The target is a NUDIX domain-containing protein from the Bacteroidota/Chlorobiota group.

Target sequence: MKLATLLYIKNDNGDYLLLERIKNPNKGLFSPPGGKLDVHLAESPIECAVREAHEECGIESKNEDWKLIGIMTEKEFPHIGNIMVFLFEFKKRINDVPPEFHEGKFHFVPESDLMSSNIPETDKKYIWSNILQNKKTGKNEVFFLNMDCTNYPEIILK

Starting binder: GEAEDRAIERRFRENYDYVFQRFLAYGLDGVEEVRELIEHMEAAVMRATGDPHEIELLKRFLQREWEAFLEDERADAQ

In silico complex, binder last:
Amino acid sequence: MKLATLLYIKNDNGDYLLLERIKNPNKGLFSPPGGKLDVHLAESPIECAVREAHEECGIESKNEDWKLIGIMTEKEFPHIGNIMVFLFEFKKRINDVPPEFHEGKFHFVPESDLMSSNIPETDKKYIWSNILQNKKTGKNEVFFLNMDCTNYPEIILK
Amino acid sequence: GEAEDRAIERRFRENYDYVFQRFLAYGLDGVEEVRELIEHMEAAVMRATGDPHEIELLKRFLQREWEAFLEDERADAQ
């Protein structure tokens, strides 16, 4: 099973930090920063969040600065197999856009623009919908997504 | 019709974007890895549909994406 993190970082206005791809594949698409756990480091998911935030965004943080907001499993993901993804929200605010690097350009995207932005439709339908619903209700519960990709391109939320 | 073709291609785009989002997150963006993933997606969609028209649209879609990737790789190599 592969393990990864996705990081949800906001500025003082509540806008989300997203990376716009400037190269193919997925040129022009927006996604949160994140990355895979390095199994050779024996790191936990939260330690991966700290490391990835530093590597991609230049953010110095501690485990305590991150809140687990969701866990997503993807069964039989194409070519990769089974994936578990840990979704973390940063408790602090970042107001400066991180420097552009060769794969992409960072933007702060207002919450009201998320569903009209060039974000992959699967992320809008299953991930952002849960993040926004939890914010609306004010509950601090970890949401769970179980996505069965066995019959790709059909994807079944369980 | 042309409207139906655009709807089919939009669905292919959605599936393409979803798969590559994870691959890129895992650092699997080398030339051979991207080729293998595109071949996997072609095979998966061909299993899901027997419609020759959808297969033709899929193949053209994937060929355009592959060509765009190679163009960016060639520019980066300079």

Every structure and binding outcome here is computed, and none comes from a measurement.

Problem 1. Binder Arg22, in helix 1, forms a salt bridge with target Glu74 and lies against target Phe77. What does Arg22→Glu do?

Solution. Predicted binding is greatly reduced, and the binder can no longer be placed reliably. A carboxylate facing target Glu74 probably turns attraction into repulsion. The starting design remains the running best, on which each step builds until a variant improves on it.

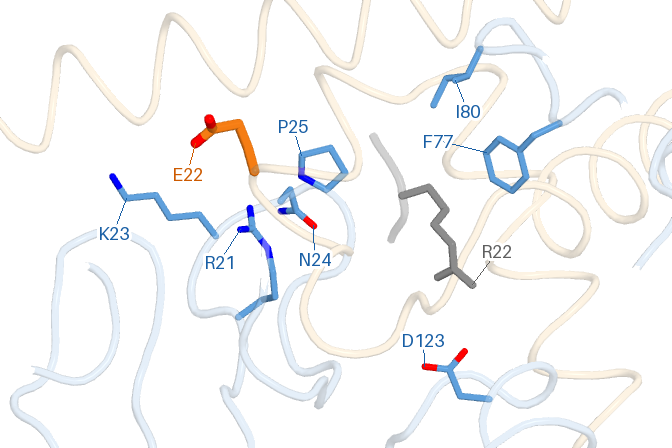
Arg22→Glu laid onto the earlier pose near target Phe77 and Asp123, with the old side chain gray, the new one orange and target residues blue. Here and below, any dashes link polar atoms that lie close in one sampled model; only those that persist from model to model count as bonds in the text.

Problem 2. Binder Glu65, in helix 3, makes no consistent contact with the target. How does Glu65→Asn fare?

Solution. The calculation strongly disfavors it and finds no dependable binding position. The contacts do not explain this, though asparagine is a poor helix former and might unsettle the binder's fold.

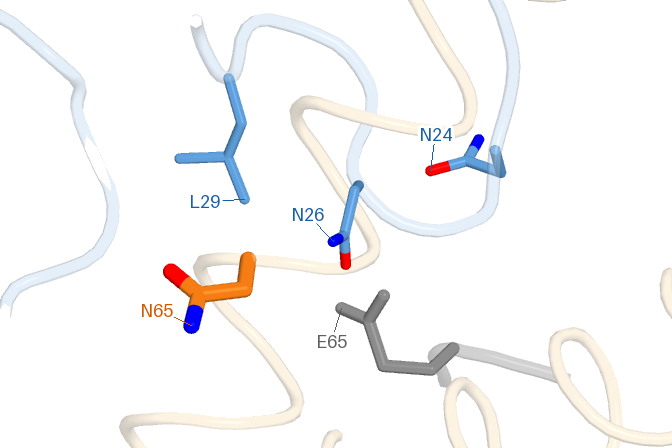
Glu65→Asn laid onto the earlier pose, with target Asn24, Asn26 and Leu29.

Problem 3. Binder Tyr26, in helix 1, rests on target Ala4, Ile80 and Ile83. What follows from Tyr26→His?

Solution. The modelled interaction gets much weaker, and its geometry becomes uncertain. The smaller, more polar imidazole is probably a poor match for these aliphatic side chains.

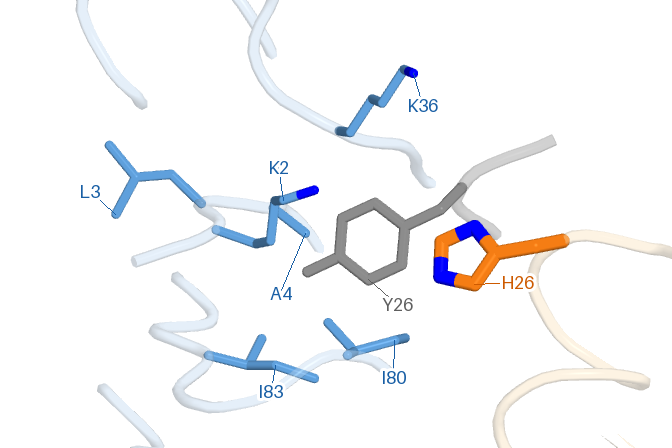
Tyr26→His overlaid on the earlier pose, with target Ala4, Ile80 and Ile83.

Problem 4. Binder Leu24, in helix 1, touches target Arg21, Pro25 and Asn26. What is the effect of Leu24→Arg?

Solution. It is predicted to impair binding severely, leaving no well-defined complex. Arginine likely sacrifices nonpolar packing on the target's proline while bringing positive charge near target Arg21.

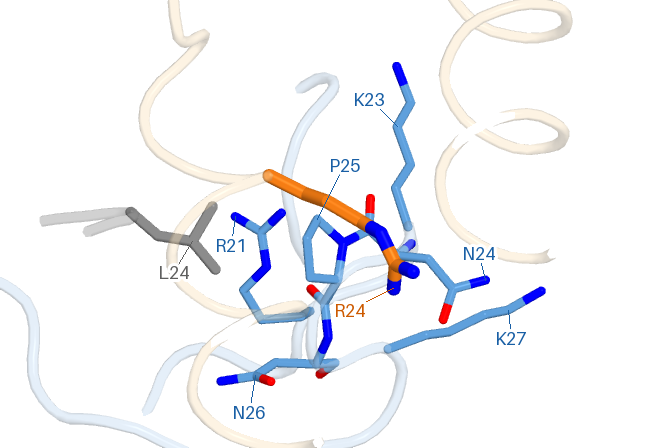
Leu24→Arg overlaid on the earlier pose, with target Arg21, Pro25 and Asn26.

Problem 5. Binder Tyr18, in helix 1, hydrogen-bonds to target Glu74 and sits among target Phe77, Thr122, Met147 and Ile155. What happens with Tyr18→Phe?

Solution. Predicted binding is reduced, and the binder's placement is no longer trustworthy. Phenylalanine keeps the ring but lacks the hydroxyl, which suggests that the bond to target Glu74 matters.

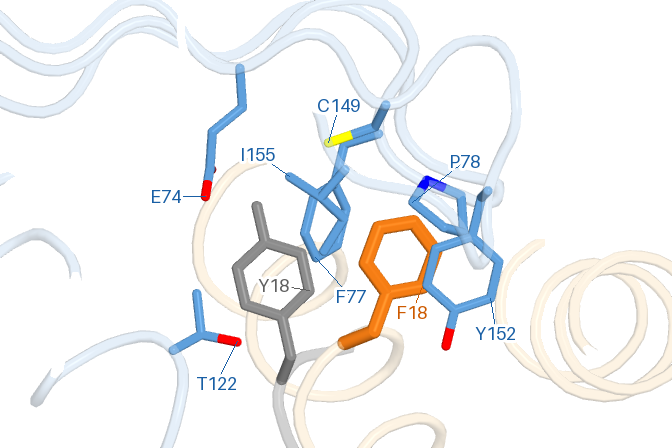
Tyr18→Phe laid onto the earlier pose, with target Glu74, Phe77 and Thr122.

Problem 6. Binder Tyr26 still lies on target Ala4, Ile80 and Ile83. What happens with Tyr26→Phe?

Solution. Predicted binding is greatly improved, and this variant becomes the running best. The ring now meets target Lys2, Leu3, Ala4, Lys36 and Ile83, all in strands. Elsewhere, packing is lost between binder Asn15 and target Pro153, and between binder His40 and target His79. Together with the histidine result, this suggests that the site prefers a wholly nonpolar ring, which can also lie along the hydrocarbon stems of lysines.

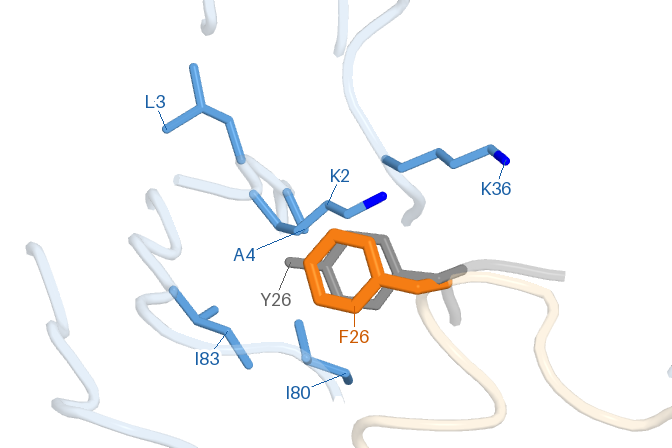
Tyr26→Phe with target Lys2, Leu3, Ala4, Lys36 and Ile83.

Problem 7. Binder Arg22 now touches target Phe77 and Ile83 while pairing with target Glu74. How does Arg22→Trp compare?

Solution. The substitution is predicted to be highly deleterious, and no reliable complex emerges. Tryptophan is bulky and, like glutamate, cannot form the salt bridge, whose loss plausibly underlies both results.

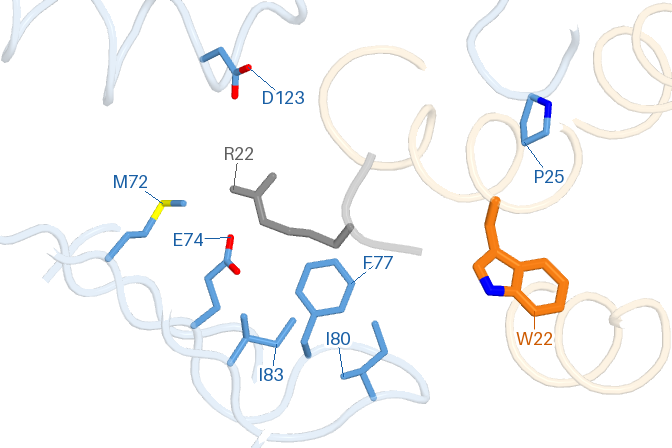
Arg22→Trp overlaid on the earlier pose, with target Glu74, Phe77 and Ile83.

Problem 8. Binder Glu36, in helix 2, only grazes target His79. What does Glu36→Gln do?

Solution. The modelled interaction gets weaker, so the glutamate stays. Glutamine gains a hydrogen bond to target His79, and binder Tyr18 reaches target Cys149, but these gains do not account for the outcome. The negative charge may have been useful.

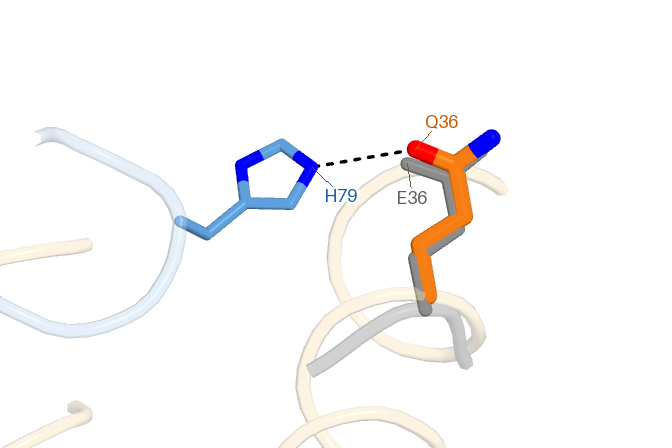
Glu36→Gln with target His79.

Problem 9. Binder Glu14, in helix 1, lies against target Glu121, placing like charges close together. What comes of Glu14→Arg?

Solution. It is disfavored by the calculation. Arginine hardly reaches target Glu121 and forms no salt bridge. Among other shifts, binder Asn15 gains a backbone hydrogen bond to target Tyr152, while binder Gln21 loses its bond to target Ser31. Reversing the charge seems to give up packing without creating an ion pair.

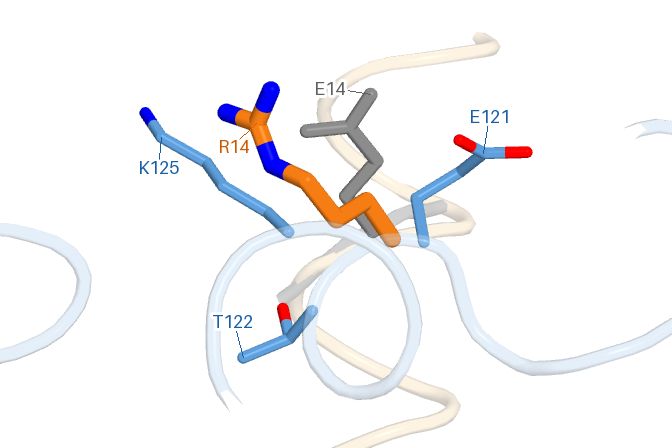
Glu14→Arg with target Glu121, Thr122 and Lys125.

Problem 10. Binder Asp17, in helix 1, makes a backbone hydrogen bond to target Asn26 and touches target Leu29. How does Asp17→Phe fare?

Solution. Predicted binding is sharply reduced, with no convincing placement of the binder. A large nonpolar ring may not fit where the helix approaches the target so closely.

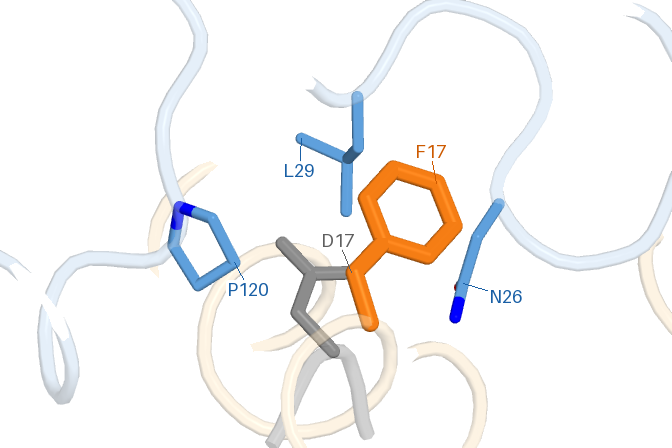
Asp17→Phe with target Asn26, Leu29 and Pro120.

Problem 11. Binder Phe23, in helix 1, leans on target loop residues His79 and Ile80. What is the effect of Phe23→Tyr?

Solution. This step is predicted to be neutral and is not carried forward. Tyrosine keeps those contacts, adds target Phe77 and hydrogen-bonds to the backbone of target Pro78. The new bond may merely repay the cost of taking the hydroxyl out of water.

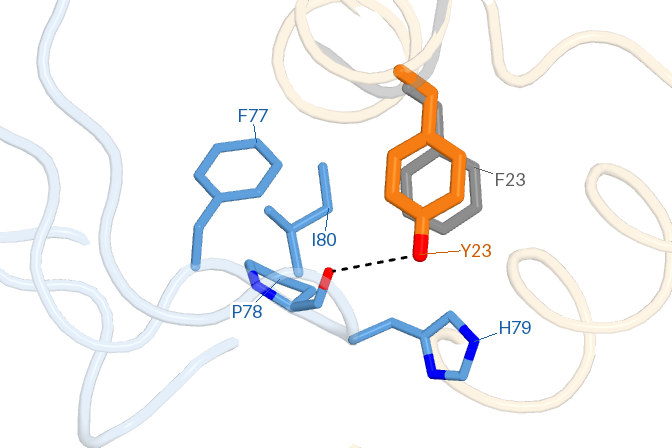
Phe23→Tyr with target Phe77, Pro78, His79 and Ile80.

Problem 12. Binder Ala68, in helix 3, just brushes target Asn24. What follows from Ala68→Gln?

Solution. The modelled interaction gets far weaker. Glutamine settles against target Asn24, but contacts shift along helix 1: binder Tyr18 trades packing on target Glu74 and Ile155 for Pro120, and binder Gln21 loses its bond to target Ser31. The longer side chain may nudge the whole binder, though the cause is unclear.

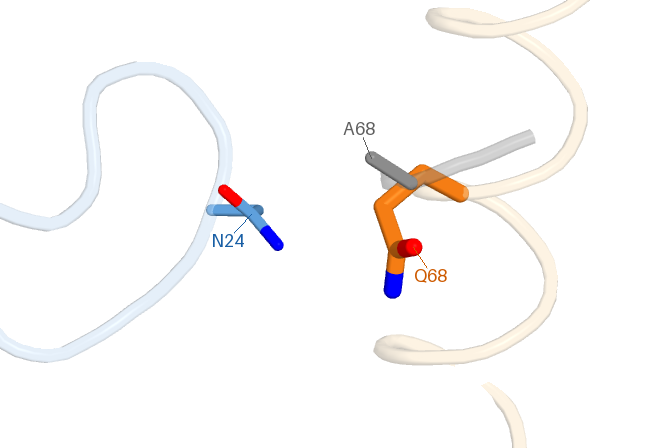
Ala68→Gln with target Asn24.

Problem 13. Binder Ala44, in helix 2, contacts target Tyr152. What does Ala44→Leu do?

Solution. Predicted binding is essentially unchanged, and alanine is retained. Leucine meets target Pro78 instead. Gains elsewhere, such as binder Asp17 against target Pro120, appear to offset losses, such as binder Val45 against target Pro153.

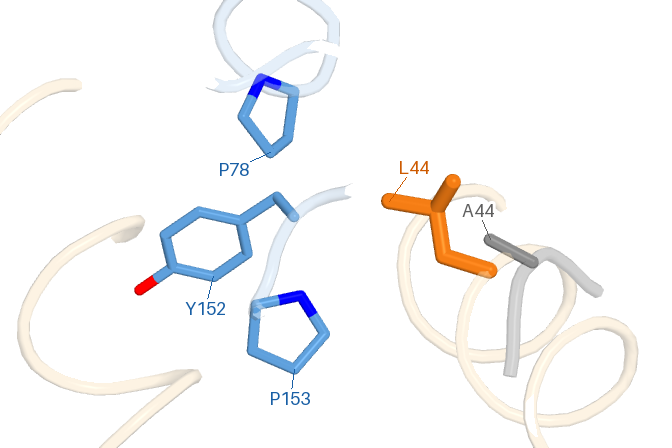
Ala44→Leu with target Pro78, Tyr152 and Pro153.

Problem 14. In helix 1, binder Phe23 rests on target His79 and Ile80, while binder Ala25 scarcely reaches target Gly35 and Lys36. What do Phe23→Gly and Ala25→Leu do together?

Solution. The pair is predicted to be beneficial, and both substitutions enter the running best. Binder Gly23 keeps only a glancing contact with target Ile80, whereas binder Leu25 reaches the target's strands at Ala4, Leu6, Gly34, Gly35 and Val85. Covering this nonpolar surface plausibly outweighs losing the ring, but neither substitution is tested alone, so neither can take the credit.

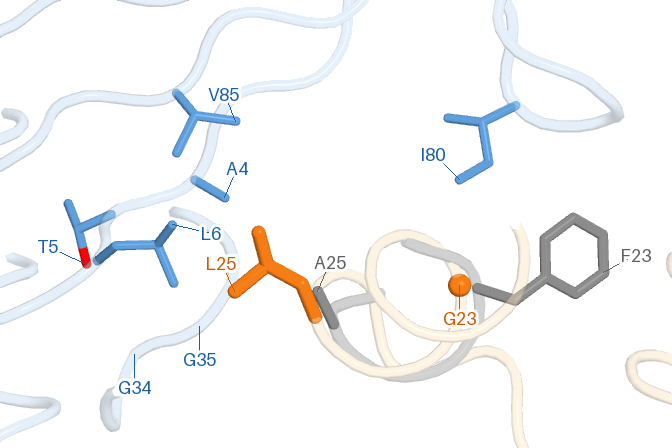
Phe23→Gly and Ala25→Leu with target Ala4, Leu6, Gly35, Ile80 and Val85.

Problem 15. Binder His40, in helix 2, touches target Pro78 and hydrogen-bonds to the backbone of target His79. How does His40→Ala compare?

Solution. It is favored by the calculation and joins the running best. The hydrogen bond disappears, but alanine sits against both target Pro78 and His79. A small, helix-favoring side chain may fit this loop more comfortably.

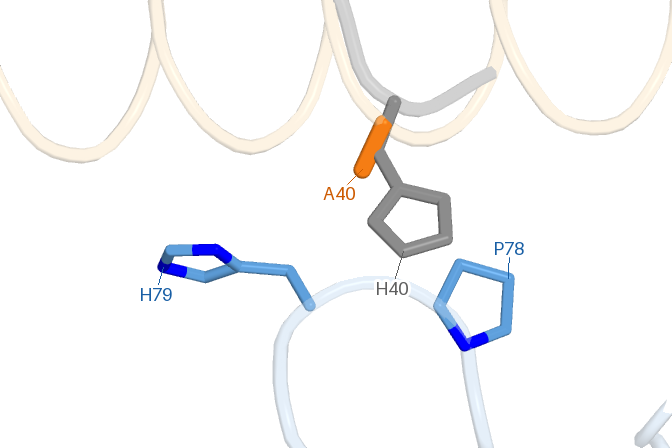
His40→Ala with target Pro78 and His79.

Problem 16. Binder Asp17 retains its backbone bond to target Asn26 and its contact with target Leu29. What comes of Asp17→Asn?

Solution. Predicted binding is about the same, so aspartate stays. Asparagine preserves both interactions and also touches target Pro120. Set beside the phenylalanine result, this suggests that a compact polar side chain matters more here than charge.

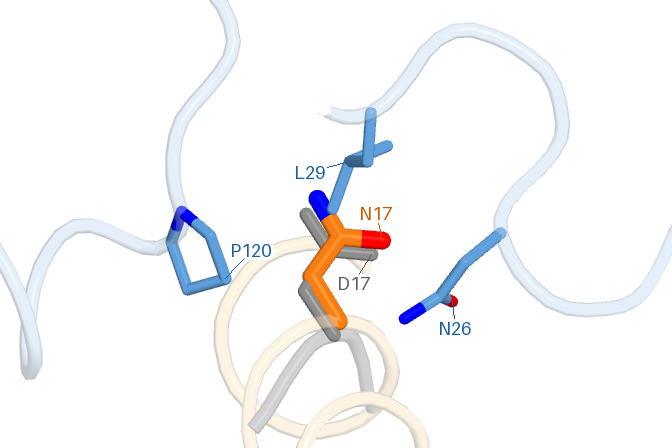
Asp17→Asn with target Asn26, Leu29 and Pro120.

Problem 17. Binder Leu25 lies on target Ala4, Leu6 and Gly35, while binder Glu73, in helix 3, has no lasting target contact. What do Leu25→Arg and Glu73→Asn do together?

Solution. They are predicted to impair binding greatly, and neither is kept. Binder Arg25 still touches target Ala4 and Leu6 but loses Gly35, while binder Asn73 hydrogen-bonds to target Lys23 and the backbone of target Asn24. Placing a charge on a nonpolar surface is a likely cost, although the effects of the two substitutions cannot be separated.

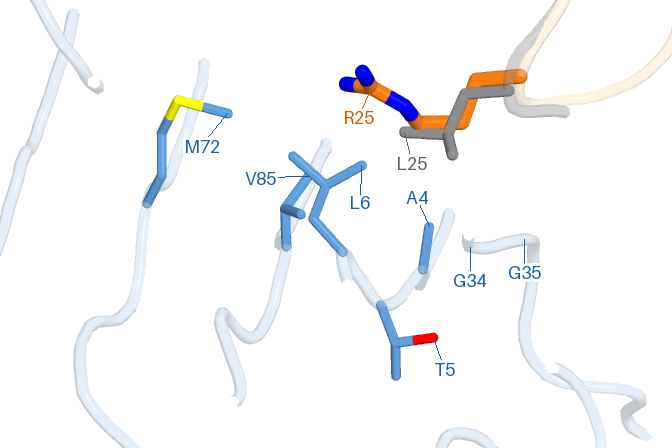
Leu25→Arg with target Ala4, Leu6 and Gly35.

Problem 18. Binder Glu14 still sits against the like-charged target Glu121. What is the effect of Glu14→Gln?

Solution. The substitution is predicted to be neutral, and the running best stands. Glutamine keeps the packing against target Glu121 without the like charge. Since neither removing nor reversing the charge helps, the repulsion probably costs little.

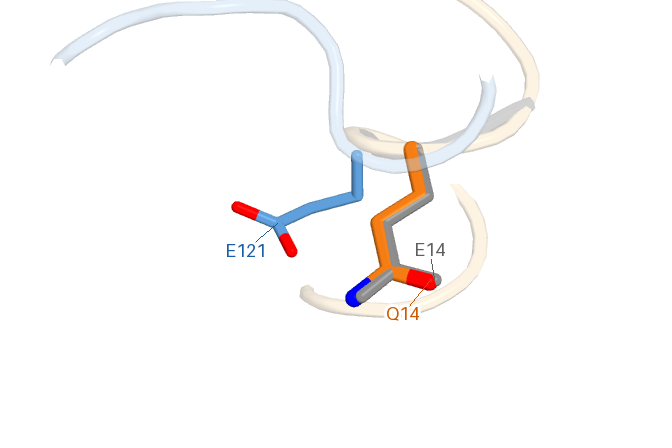
Glu14→Gln with target Glu121.

The best design overall comes from step 15. It carries Phe23→Gly, Ala25→Leu, Tyr26→Phe and His40→Ala, and its predicted binding is greatly improved over the start.

Final binder: GEAEDRAIERRFRENYDYVFQRGLLFGLDGVEEVRELIEAMEAAVMRATGDPHEIELLKRFLQREWEAFLEDERADAQ

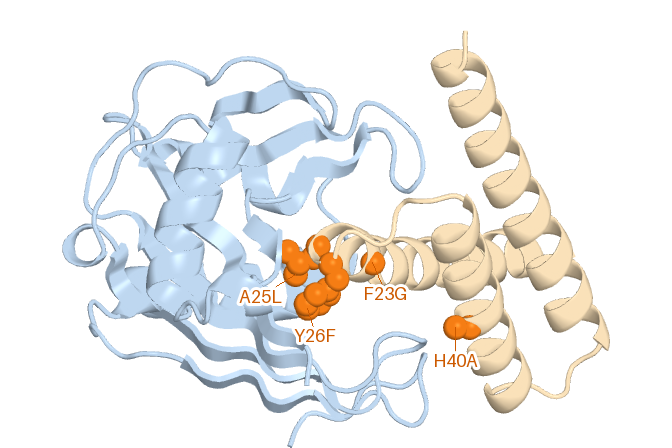
The final complex, with the target pale blue, the binder pale orange and the side chains that differ from the start as orange spheres.

Against this target, the predictions favor an interface carried mainly by binder helix 1. They prefer arginine at binder position 22 and tyrosine at 18, which offer target Glu74 a salt bridge and a hydrogen bond while lying against target Phe77. They also favor nonpolar side chains farther along the helix: binder Leu24 on target Pro25, binder Phe26 by target Ala4 and Ile83, and binder Leu25, introduced together with Gly23, over target Ala4, Leu6 and Gly35.

Around this core, the calculation prefers alanine to the larger residues tried at binder positions 40 and 68, and glutamate to the amides tried at 36 and 65. It accepts aspartate or asparagine at 17, glutamate or glutamine at 14, and alanine or leucine at 44.

The predictions argue against removing the partners of target Glu74, putting a polar ring at binder position 26, adding bulk at 17 or 68, and placing arginine at 14, 24 or probably 25. An extra hydrogen bond at the edge of the interface is not enough on its own to improve predicted binding.